The target was a bacterial nucleotidyltransferase.

Target sequence: MENRLKYKIHQYADAVQNFEESLSIDFNKYPEVVIDSLKSGRVQKFKFCVELLWKTIKIYLWEINGIDSKSPKIVVKDFFNLDNCSVQEYEKLIEMLNDRNKLSHIYSKEQFEEIYNRVVQTLPVFLKVKKVLL

Starting minibinder sequence: DEEFIEKLRAIIEFFKAILEFLKELEEESSSGSPPSSKESERAREIAAILAAKAWSILFDIVVKIDDDSEEMRRLIKEIFELDREILRELQ

Predicted complex (target, then binder):
Amino acid sequence: MENRLKYKIHQYADAVQNFEESLSIDFNKYPEVVIDSLKSGRVQKFKFCVELLWKTIKIYLWEINGIDSKSPKIVVKDFFNLDNCSVQEYEKLIEMLNDRNKLSHIYSKEQFEEIYNRVVQTLPVFLKVKKVLL
Amino acid sequence: DEEFIEKLRAIIEFFKAILEFLKELEEESSSGSPPSSKESERAREIAAILAAKAWSILFDIVVKIDDDSEEMRRLIKEIFELDREILRELQ
């Protein structure tokens, strides 16, 4: 495994660890305004994990398969087509990319909460990708 | 490259300041009368808000980095480590 790929995999794993640890904070200790900030922190870590996920997979596909995938959704599709994940995991990864993009354009608390409820369920997919890349 | 490194170093100092704030409150509890439950709760509330803002800034920086240098990777790793210390203080 080349040094660049190895480093990116470990950087991705570190980001996933921070996301995982943020999910264990007990919201019952905090008033609502602070809970909003804690939710925002989890969402920012999610966005960071998604960004590193597709960038690391892009390098993986180039180094391992000789494939130069040009965009995040193509990267995830090529990863799936090479049998690295199930169709359910692929569909979840596409949803996560869509949610990451939507978070840049949110205008309402209702829209944020809808995406947030999906965000807090994504850890298993991040961990599965980590296992495949390691 | 140098611009990104300077920004990453600024984020490290910001996270260190948050962590020092949290640890100083804990240290005051050990050496004298414990801070009130309200004061300790307020400190963690402030830390949570500031850490979330710092992460938003970090994301904006990293998304623009196409090929990170060894120094940038080292600084990002340090940021992750400091953030985990803060997260554990918020448990």
């Amino acid at each position: 495994m080349e040094n660049r790929l190895k480093y990116k995999i470990h950087q991705y794993a570190d980001a996933v660890q921070n996301f995982e640890e943020s999910l264990s904070i007990d919201f019952n200790k905090y008033p609502e305004v602070v809970i909003d900030s804690l939710k925002s922190g989890r969402v920012q870590k999610f966005k960071f994990c998604v960004e590193l996920l597709w960038k690391t997979i892009k390098i993986y596909l180039w180094e391992i398969n000789g494939i130069d995938s040009k965009s995040p959704k193509i990267v995830v599709k090529d990863f799936f087509n090479l049998d690295n994940c199930s169709v359910q995991e692929y569909e979840k990864l596409i949803e996560m990319l869509n949610d990451r993009n939507k978070l840049s354009h949110i205008y309402s608390k209702e829209q944020f909460e809808e995406i947030y409820n999906r965000v807090v369920q994504t850890l298993p997919v991040f961990l599965k990708v980590k296992k495949v890349l390691l | 490259d140098e611009e990104f490194i300077e920004k990453l170093r600024a984020i490290i100092e910001f996270f260190k300041a948050i962590l020092e704030f949290l640890k100083e409150l804990e240290e005051e509890s050990s050496s004298g009368s414990p801070p009130s439950s309200k004061e300790s709760e307020r400190a963690r509330e402030i830390a949570a808000i500031l850490a979330a803002k710092a992460w938003s800034i970090l994301f904006d920086i990293v998304v623009k980095i196409d090929d990170d240098s060894e120094e940038m990777r080292r600084l990002i790793k340090e940021i992750f480590e400091l953030d985990r210390e803060i997260l554990r203080e918020l448990q």

All structures and binding outcomes described here were computed by structure prediction, and none was measured.

The L87E+R88K mutant was built from the starting sequence, the initial working design, and was predicted to be a much weaker binder. Leu87 had packed against target Asn18, Glu21 and Ser22; glutamate kept only Ser22, although it paired with target Lys45. Lys88 lost the arginine's salt bridge to target Glu21, and binder Arg84 left target Gln17 and Asn18. The new ion pair apparently could not offset these losses.

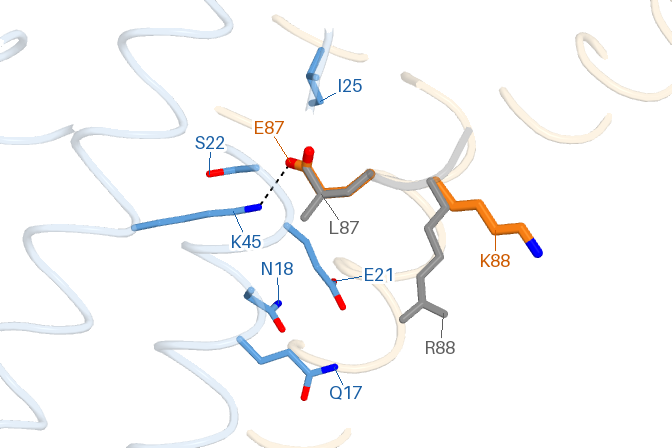
L87E+R88K near target Asn18, Glu21, Ser22 and Lys45, with old side chains gray, new ones orange and target residues blue. Each close-up shows one of several predicted models, with close polar atoms joined by dashes; the description keeps to bonds found in a majority of the models.

E41Q+R73Q appeared favorable to modelled binding. Binder Glu41 had only grazed target Lys29, whereas glutamine, which can donate a hydrogen bond, bonded to its backbone. Gln73 still packed against target Tyr7 but lost a backbone hydrogen bond, and binder Asp68 gained a bond to target Gln11. Either replacement could have been responsible, and both entered the working design.

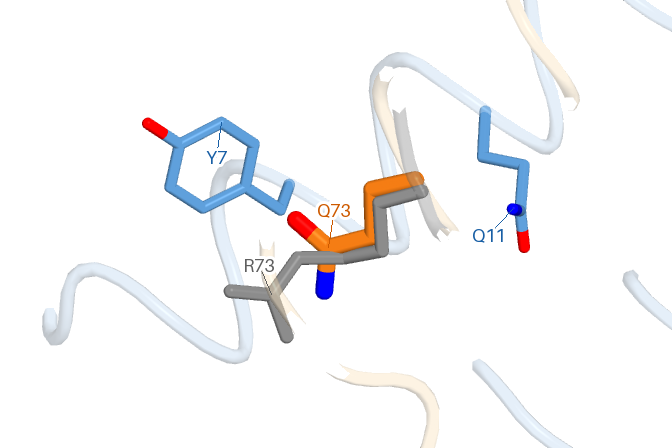
R73Q beside target Tyr7 and Gln11.

The R44T+L58M+F80L mutant was predicted to bind about as strongly as the working design. Thr44 packed more closely against target Tyr30, and Met58 preserved contact with target Phe48. The smaller Leu80 stayed on target Asp14 and Ala15, exchanging Phe48 for Asn18. Binder Gln41 lost its hydrogen bond, so gains and losses may have cancelled. The replacements were not retained.

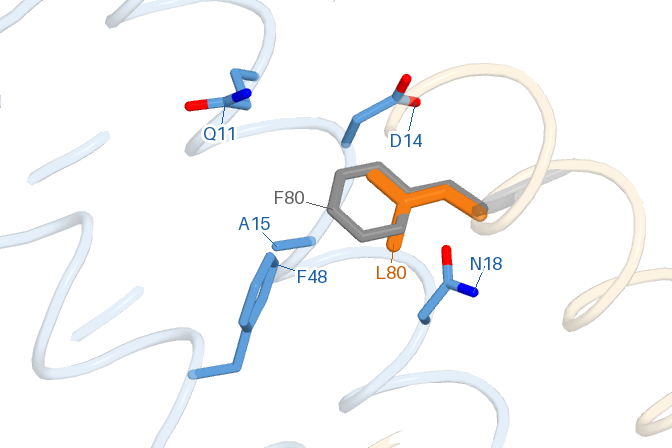
F80L near target Asp14, Ala15, Asn18 and Phe48.

In the E45R+L58K mutant, predicted recognition of the target was poorer. Arg45 kept target Pro31 and Val34 but lost Tyr30. Lys58 gave up the leucine's packing against target Phe48 and brought a positive charge near target Lys45, a plausible source of repulsion. The mutant was discarded.

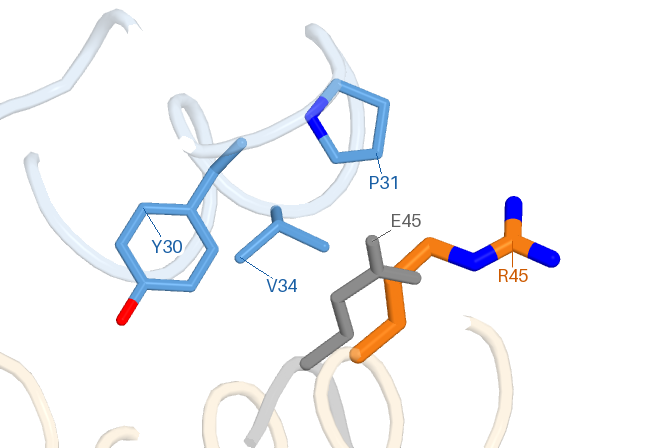
E45R beside target Tyr30, Pro31 and Val34.

The A48N+F80K mutant was a far weaker binder in the prediction. No reliable pose emerged, so its contacts could not be read. Ala48 had rested on target Leu38, and Phe80 on target Asp14, Ala15 and Phe48. Polar or charged groups were presumably costly to bury on these largely nonpolar surfaces.

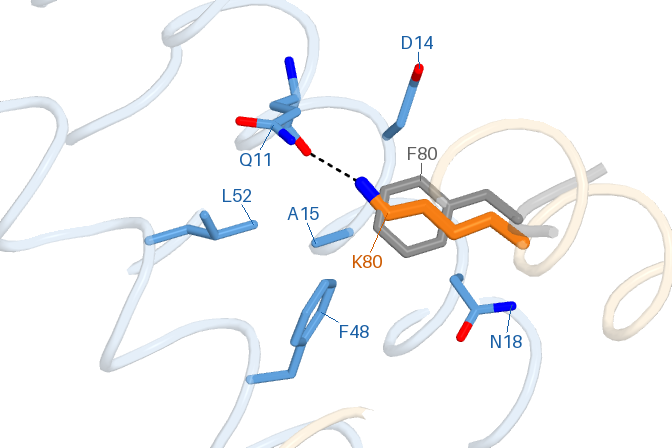
F80K with target Asp14, Ala15, Asn18 and Phe48.

V62M+D83F+R84I seemed unfavorable to computed binding. The binder adopted a different pose, with Met62 on target Gln44 instead of Phe48, Phe83 on target Ser37 and Leu38, and Ile84 making little contact. Binder Asp83 and Arg84 had both hydrogen-bonded to target Asn18 and formed salt bridges with target Lys45 and Asp14, respectively. Hydrophobic side chains cannot supply these interactions, which may explain the shift.

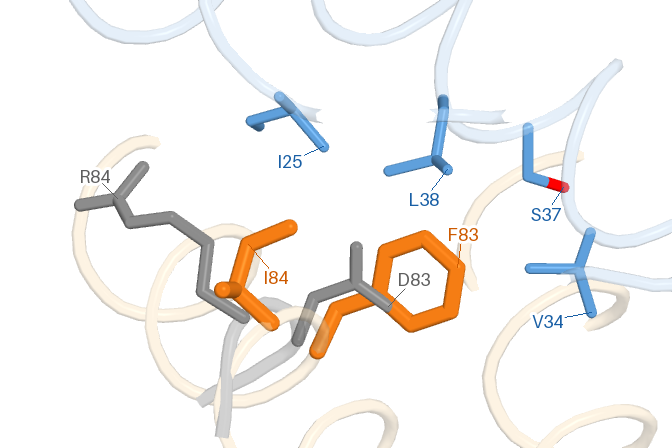
D83F+R84I near target Ile25, Val34, Ser37 and Leu38, with the old binder superimposed on the new pose.

The E45M+R84A mutant was predicted to bind less strongly than the working design. Met45 held only target Val34, losing Tyr30 and Pro31. Ala84 was too short to replace the arginine's packing and polar bonds, and binder Arg88 also lost its salt bridge to target Glu21. Both sites shed contacts, so either could have contributed.

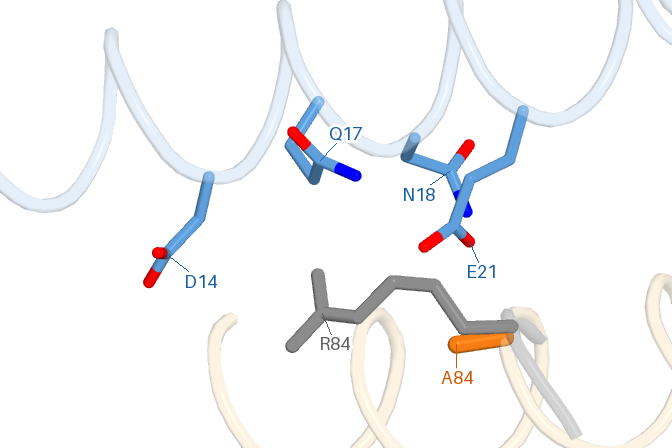
R84A facing target Asp14, Gln17, Asn18 and Glu21.

With F80L+L87A, modelled recognition roughly equalled that of the working design. Leu80 again traded target Phe48 for Asn18. Ala87 gave up packing against target Asn18, Glu21 and Ser22, suggesting that bulk at this position was dispensable in this combination. Neither replacement was kept.

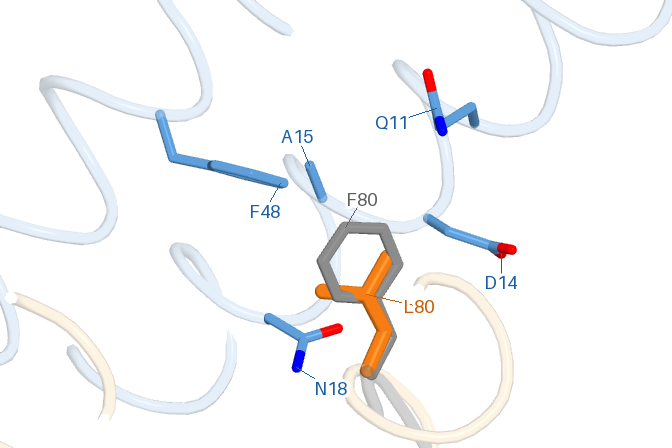
F80L among target Gln11, Asp14, Ala15, Asn18 and Phe48.

The I49S+I76S mutant was computed to be a weaker binder than the working design. Ser49 only brushed target Ser37, against which isoleucine had packed. Position 76 made little contact before or after, but binder Asp68 lost its bond to target Gln11. The isoleucines may also have supported the binder's helices, which small, polar serine would do less well.

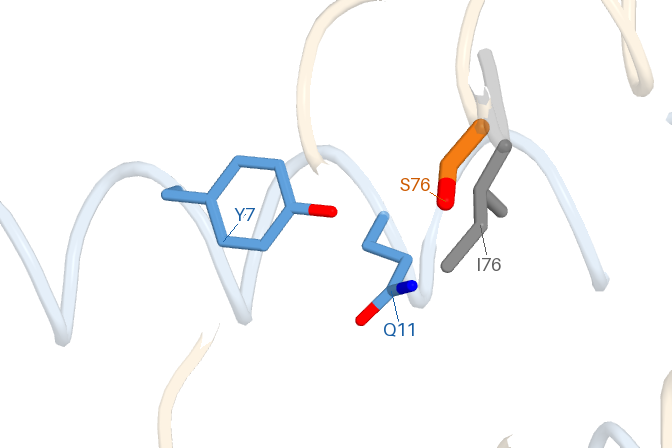
I76S near target Tyr7 and Gln11.

S56A+F59Y+F80L appeared to favor predicted binding. Ala56 stayed on target Gln44, Tyr59 kept target Lys47 and Phe48 but lost Glu51, and Leu80 packed as in earlier mutants. Binder Ala52 and Leu87 gained contacts with target Ser37 and Lys45, respectively. Mutants containing F80L had twice been neutral, which pointed tentatively to the other replacements, perhaps through alanine's helix preference; the contacts offered no clear explanation. All three entered the working design.

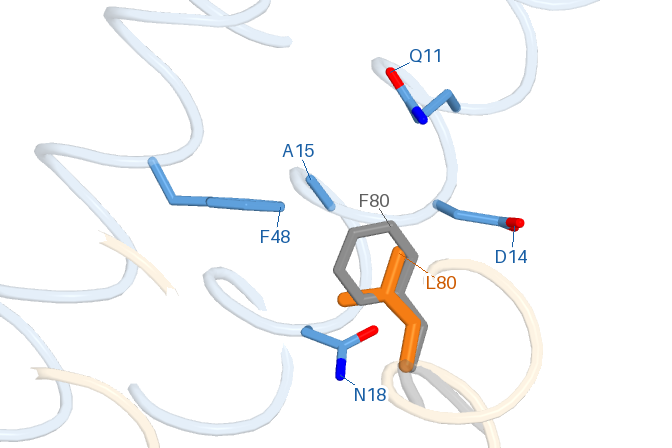
F80L against target Asp14, Ala15 and Asn18.

The W55F+Q91A mutant was expected to bind about as strongly as the new working design. Phe55 preserved the tryptophan's packing against target Gln44, Lys45 and Phe48, so a smaller aromatic ring seemed sufficient. Ala91 kept the backbone hydrogen bond to target Lys29 and lost target Glu21, Ser24 and Ile25 at no evident cost. The working design was unchanged.

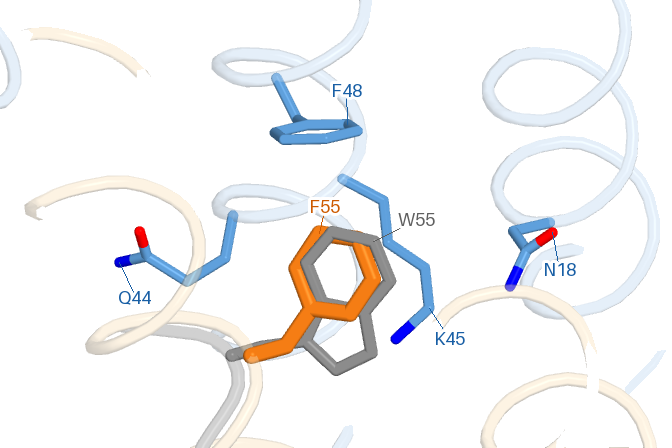
W55F beside target Gln44, Lys45 and Phe48.

In the E28A+D67E+D68E mutant, predicted recognition was essentially unaltered. Binder position 28 had no consistent target contact in either form. Glu67 kept the salt bridge to target Arg4, and Glu68 kept both the bridge to target Lys8 and the bond to Gln11. The loop apparently accommodated either length of acidic side chain. The mutant was not adopted.

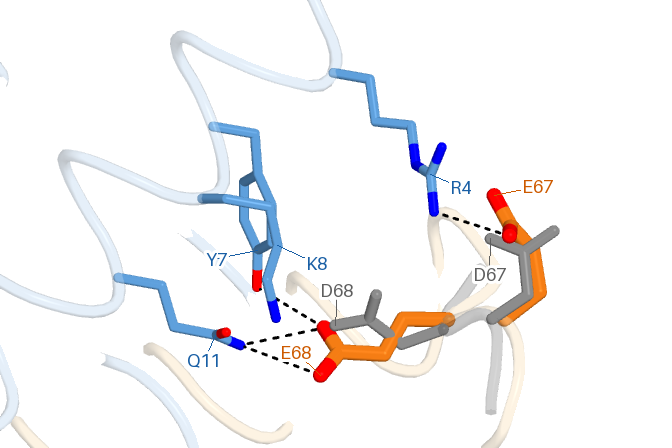
D67E+D68E facing target Arg4, Lys8 and Gln11.

The V63A+R84K+L87I mutant was neither a stronger nor a weaker binder in the model, and it was set aside. Ala63 largely withdrew from target Glu51, which binder Tyr59 engaged with a hydrogen bond. Lys84 kept target Gln17 and Asn18 but lost Asp14 and Glu21, while Ile87 exchanged target Lys45 for Ile25. These conservative replacements seemed to redistribute contacts without net effect.

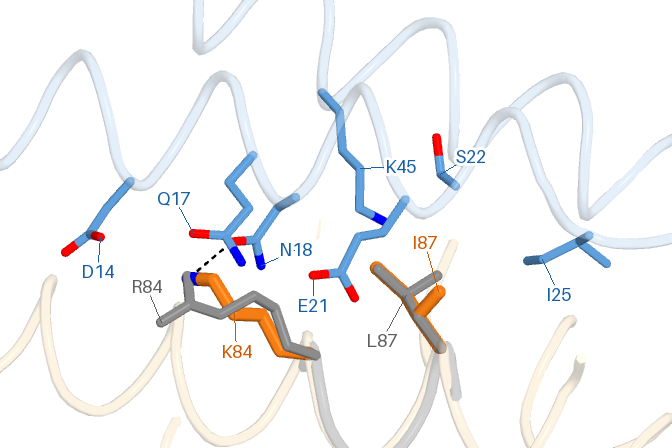
R84K+L87I near target Gln17, Asn18, Glu21 and Ile25.

L80Y+Q91M seemed unfavorable to predicted binding. Tyr80 reached target Gln11 and Phe48 but lost side-chain packing against Asn18, and Met91 could not reproduce the glutamine's hydrogen bond to the backbone of target Glu21. Since alanine had been tolerated at position 91 and phenylalanine at position 80, the tyrosine hydroxyl was a possible cause, though it was not tested alone.

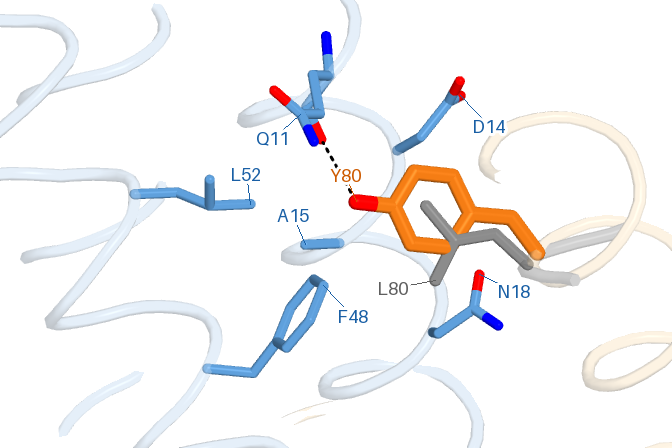
L80Y among target Gln11, Asp14, Ala15 and Phe48.

The S69T+R84K+L87I mutant was computed to bind about as strongly as the working design, which was retained. Neither serine nor threonine at binder position 69 made steady target contact. Lys84 this time preserved the salt bridge to target Asp14 as well as the bond to Asn18, and Ile87 again reached target Ile25. Lysine thus appeared able to stand in for arginine here.

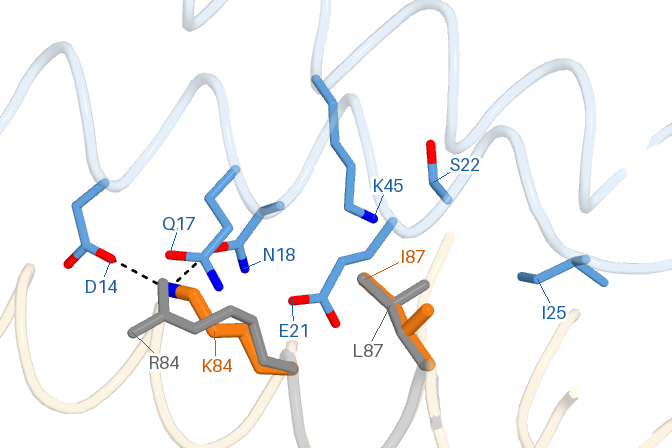
R84K+L87I beside target Asp14, Asn18, Ser22 and Ile25.

In the Q41D+D83Q+Q91V mutant, predicted recognition was far poorer. Asp41 lost the bond to the backbone of target Lys29, and neutral Gln83 kept target Asn18 but not the salt bridge to Lys45. Val91 retained only its backbone bond, and binder Arg84 separated from target Asp14. Similar losses at positions 41 and 91 had been tolerated before, suggesting a role for the charge at position 83 or a cumulative effect.

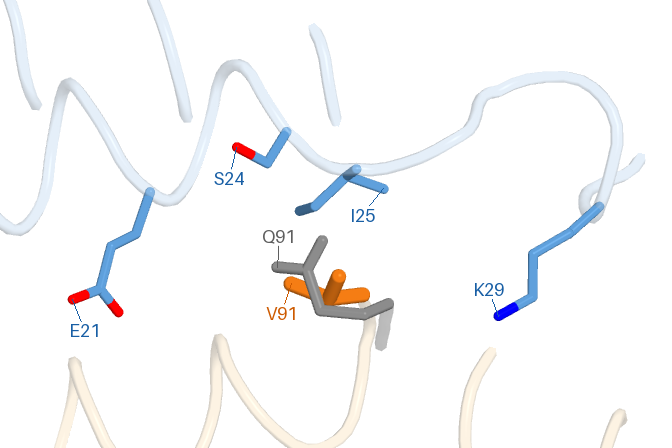
Q91V near target Glu21, Ser24, Ile25 and Lys29.

The L80V+R84K mutant was predicted to be a weaker binder than the working design. Val80 lost target Ala15 and the backbone hydrogen bond to Asn18, and Lys84 was left with only a bond to target Gln17. Because R84K had twice been tolerated alongside L87I, the short, β-branched valine was the likelier cause.

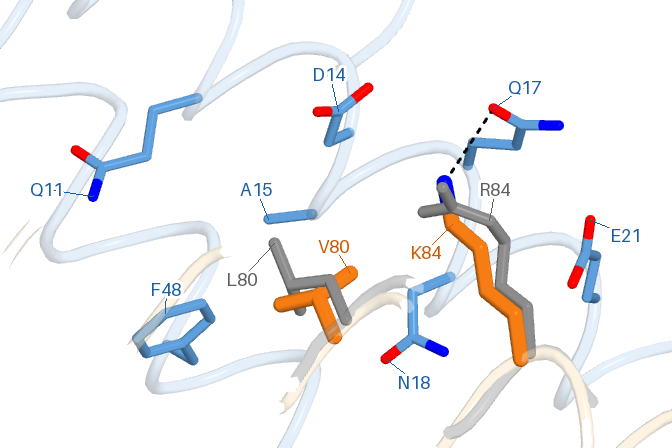
L80V+R84K near target Asp14, Ala15, Gln17 and Asn18.

The best design overall therefore carried E41Q+S56A+F59Y+R73Q+F80L. It had a confidently modelled interface and was predicted to bind better than the starting design.

Final sequence: DEEFIEKLRAIIEFFKAILEFLKELEEESSSGSPPSSKESQRAREIAAILAAKAWAILYDIVVKIDDDSEEMQRLIKEILELDREILRELQ

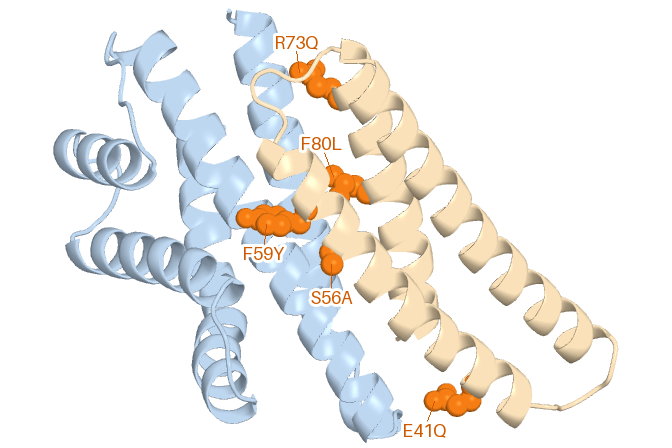
The final complex, with the target pale blue, the binder pale orange and side chains that differ from the start as orange spheres.

Taken together, and with no replacement tested alone, the predictions favored a nonpolar center flanked by polar pairings. On the binder's second helix, aromatics at positions 55 and 59 and aliphatic residues at 58 and 62 covered target Phe48 and its neighbors. Ala48 and Ile49 suited target Leu38 and Ser37, while Gln41 and Glu45 met the target loop from Lys29 to Pro31. On the third helix, the predictions favored leucine or phenylalanine at 80, aspartate at 83 for target Lys45 and Asn18, and arginine or lysine at 84 for target Asp14 and Asn18. Acidic residues at binder positions 67 and 68 complemented target Arg4 and Lys8, and position 87 accepted leucine, isoleucine or alanine.

The predictions disfavored combinations that placed charge at binder positions 58, 80 or 87, polar residues at 48, 49 or 76, or tyrosine or valine at 80. They also argued against replacing Glu45 with arginine or methionine, and against removing the charge from position 83 or 84.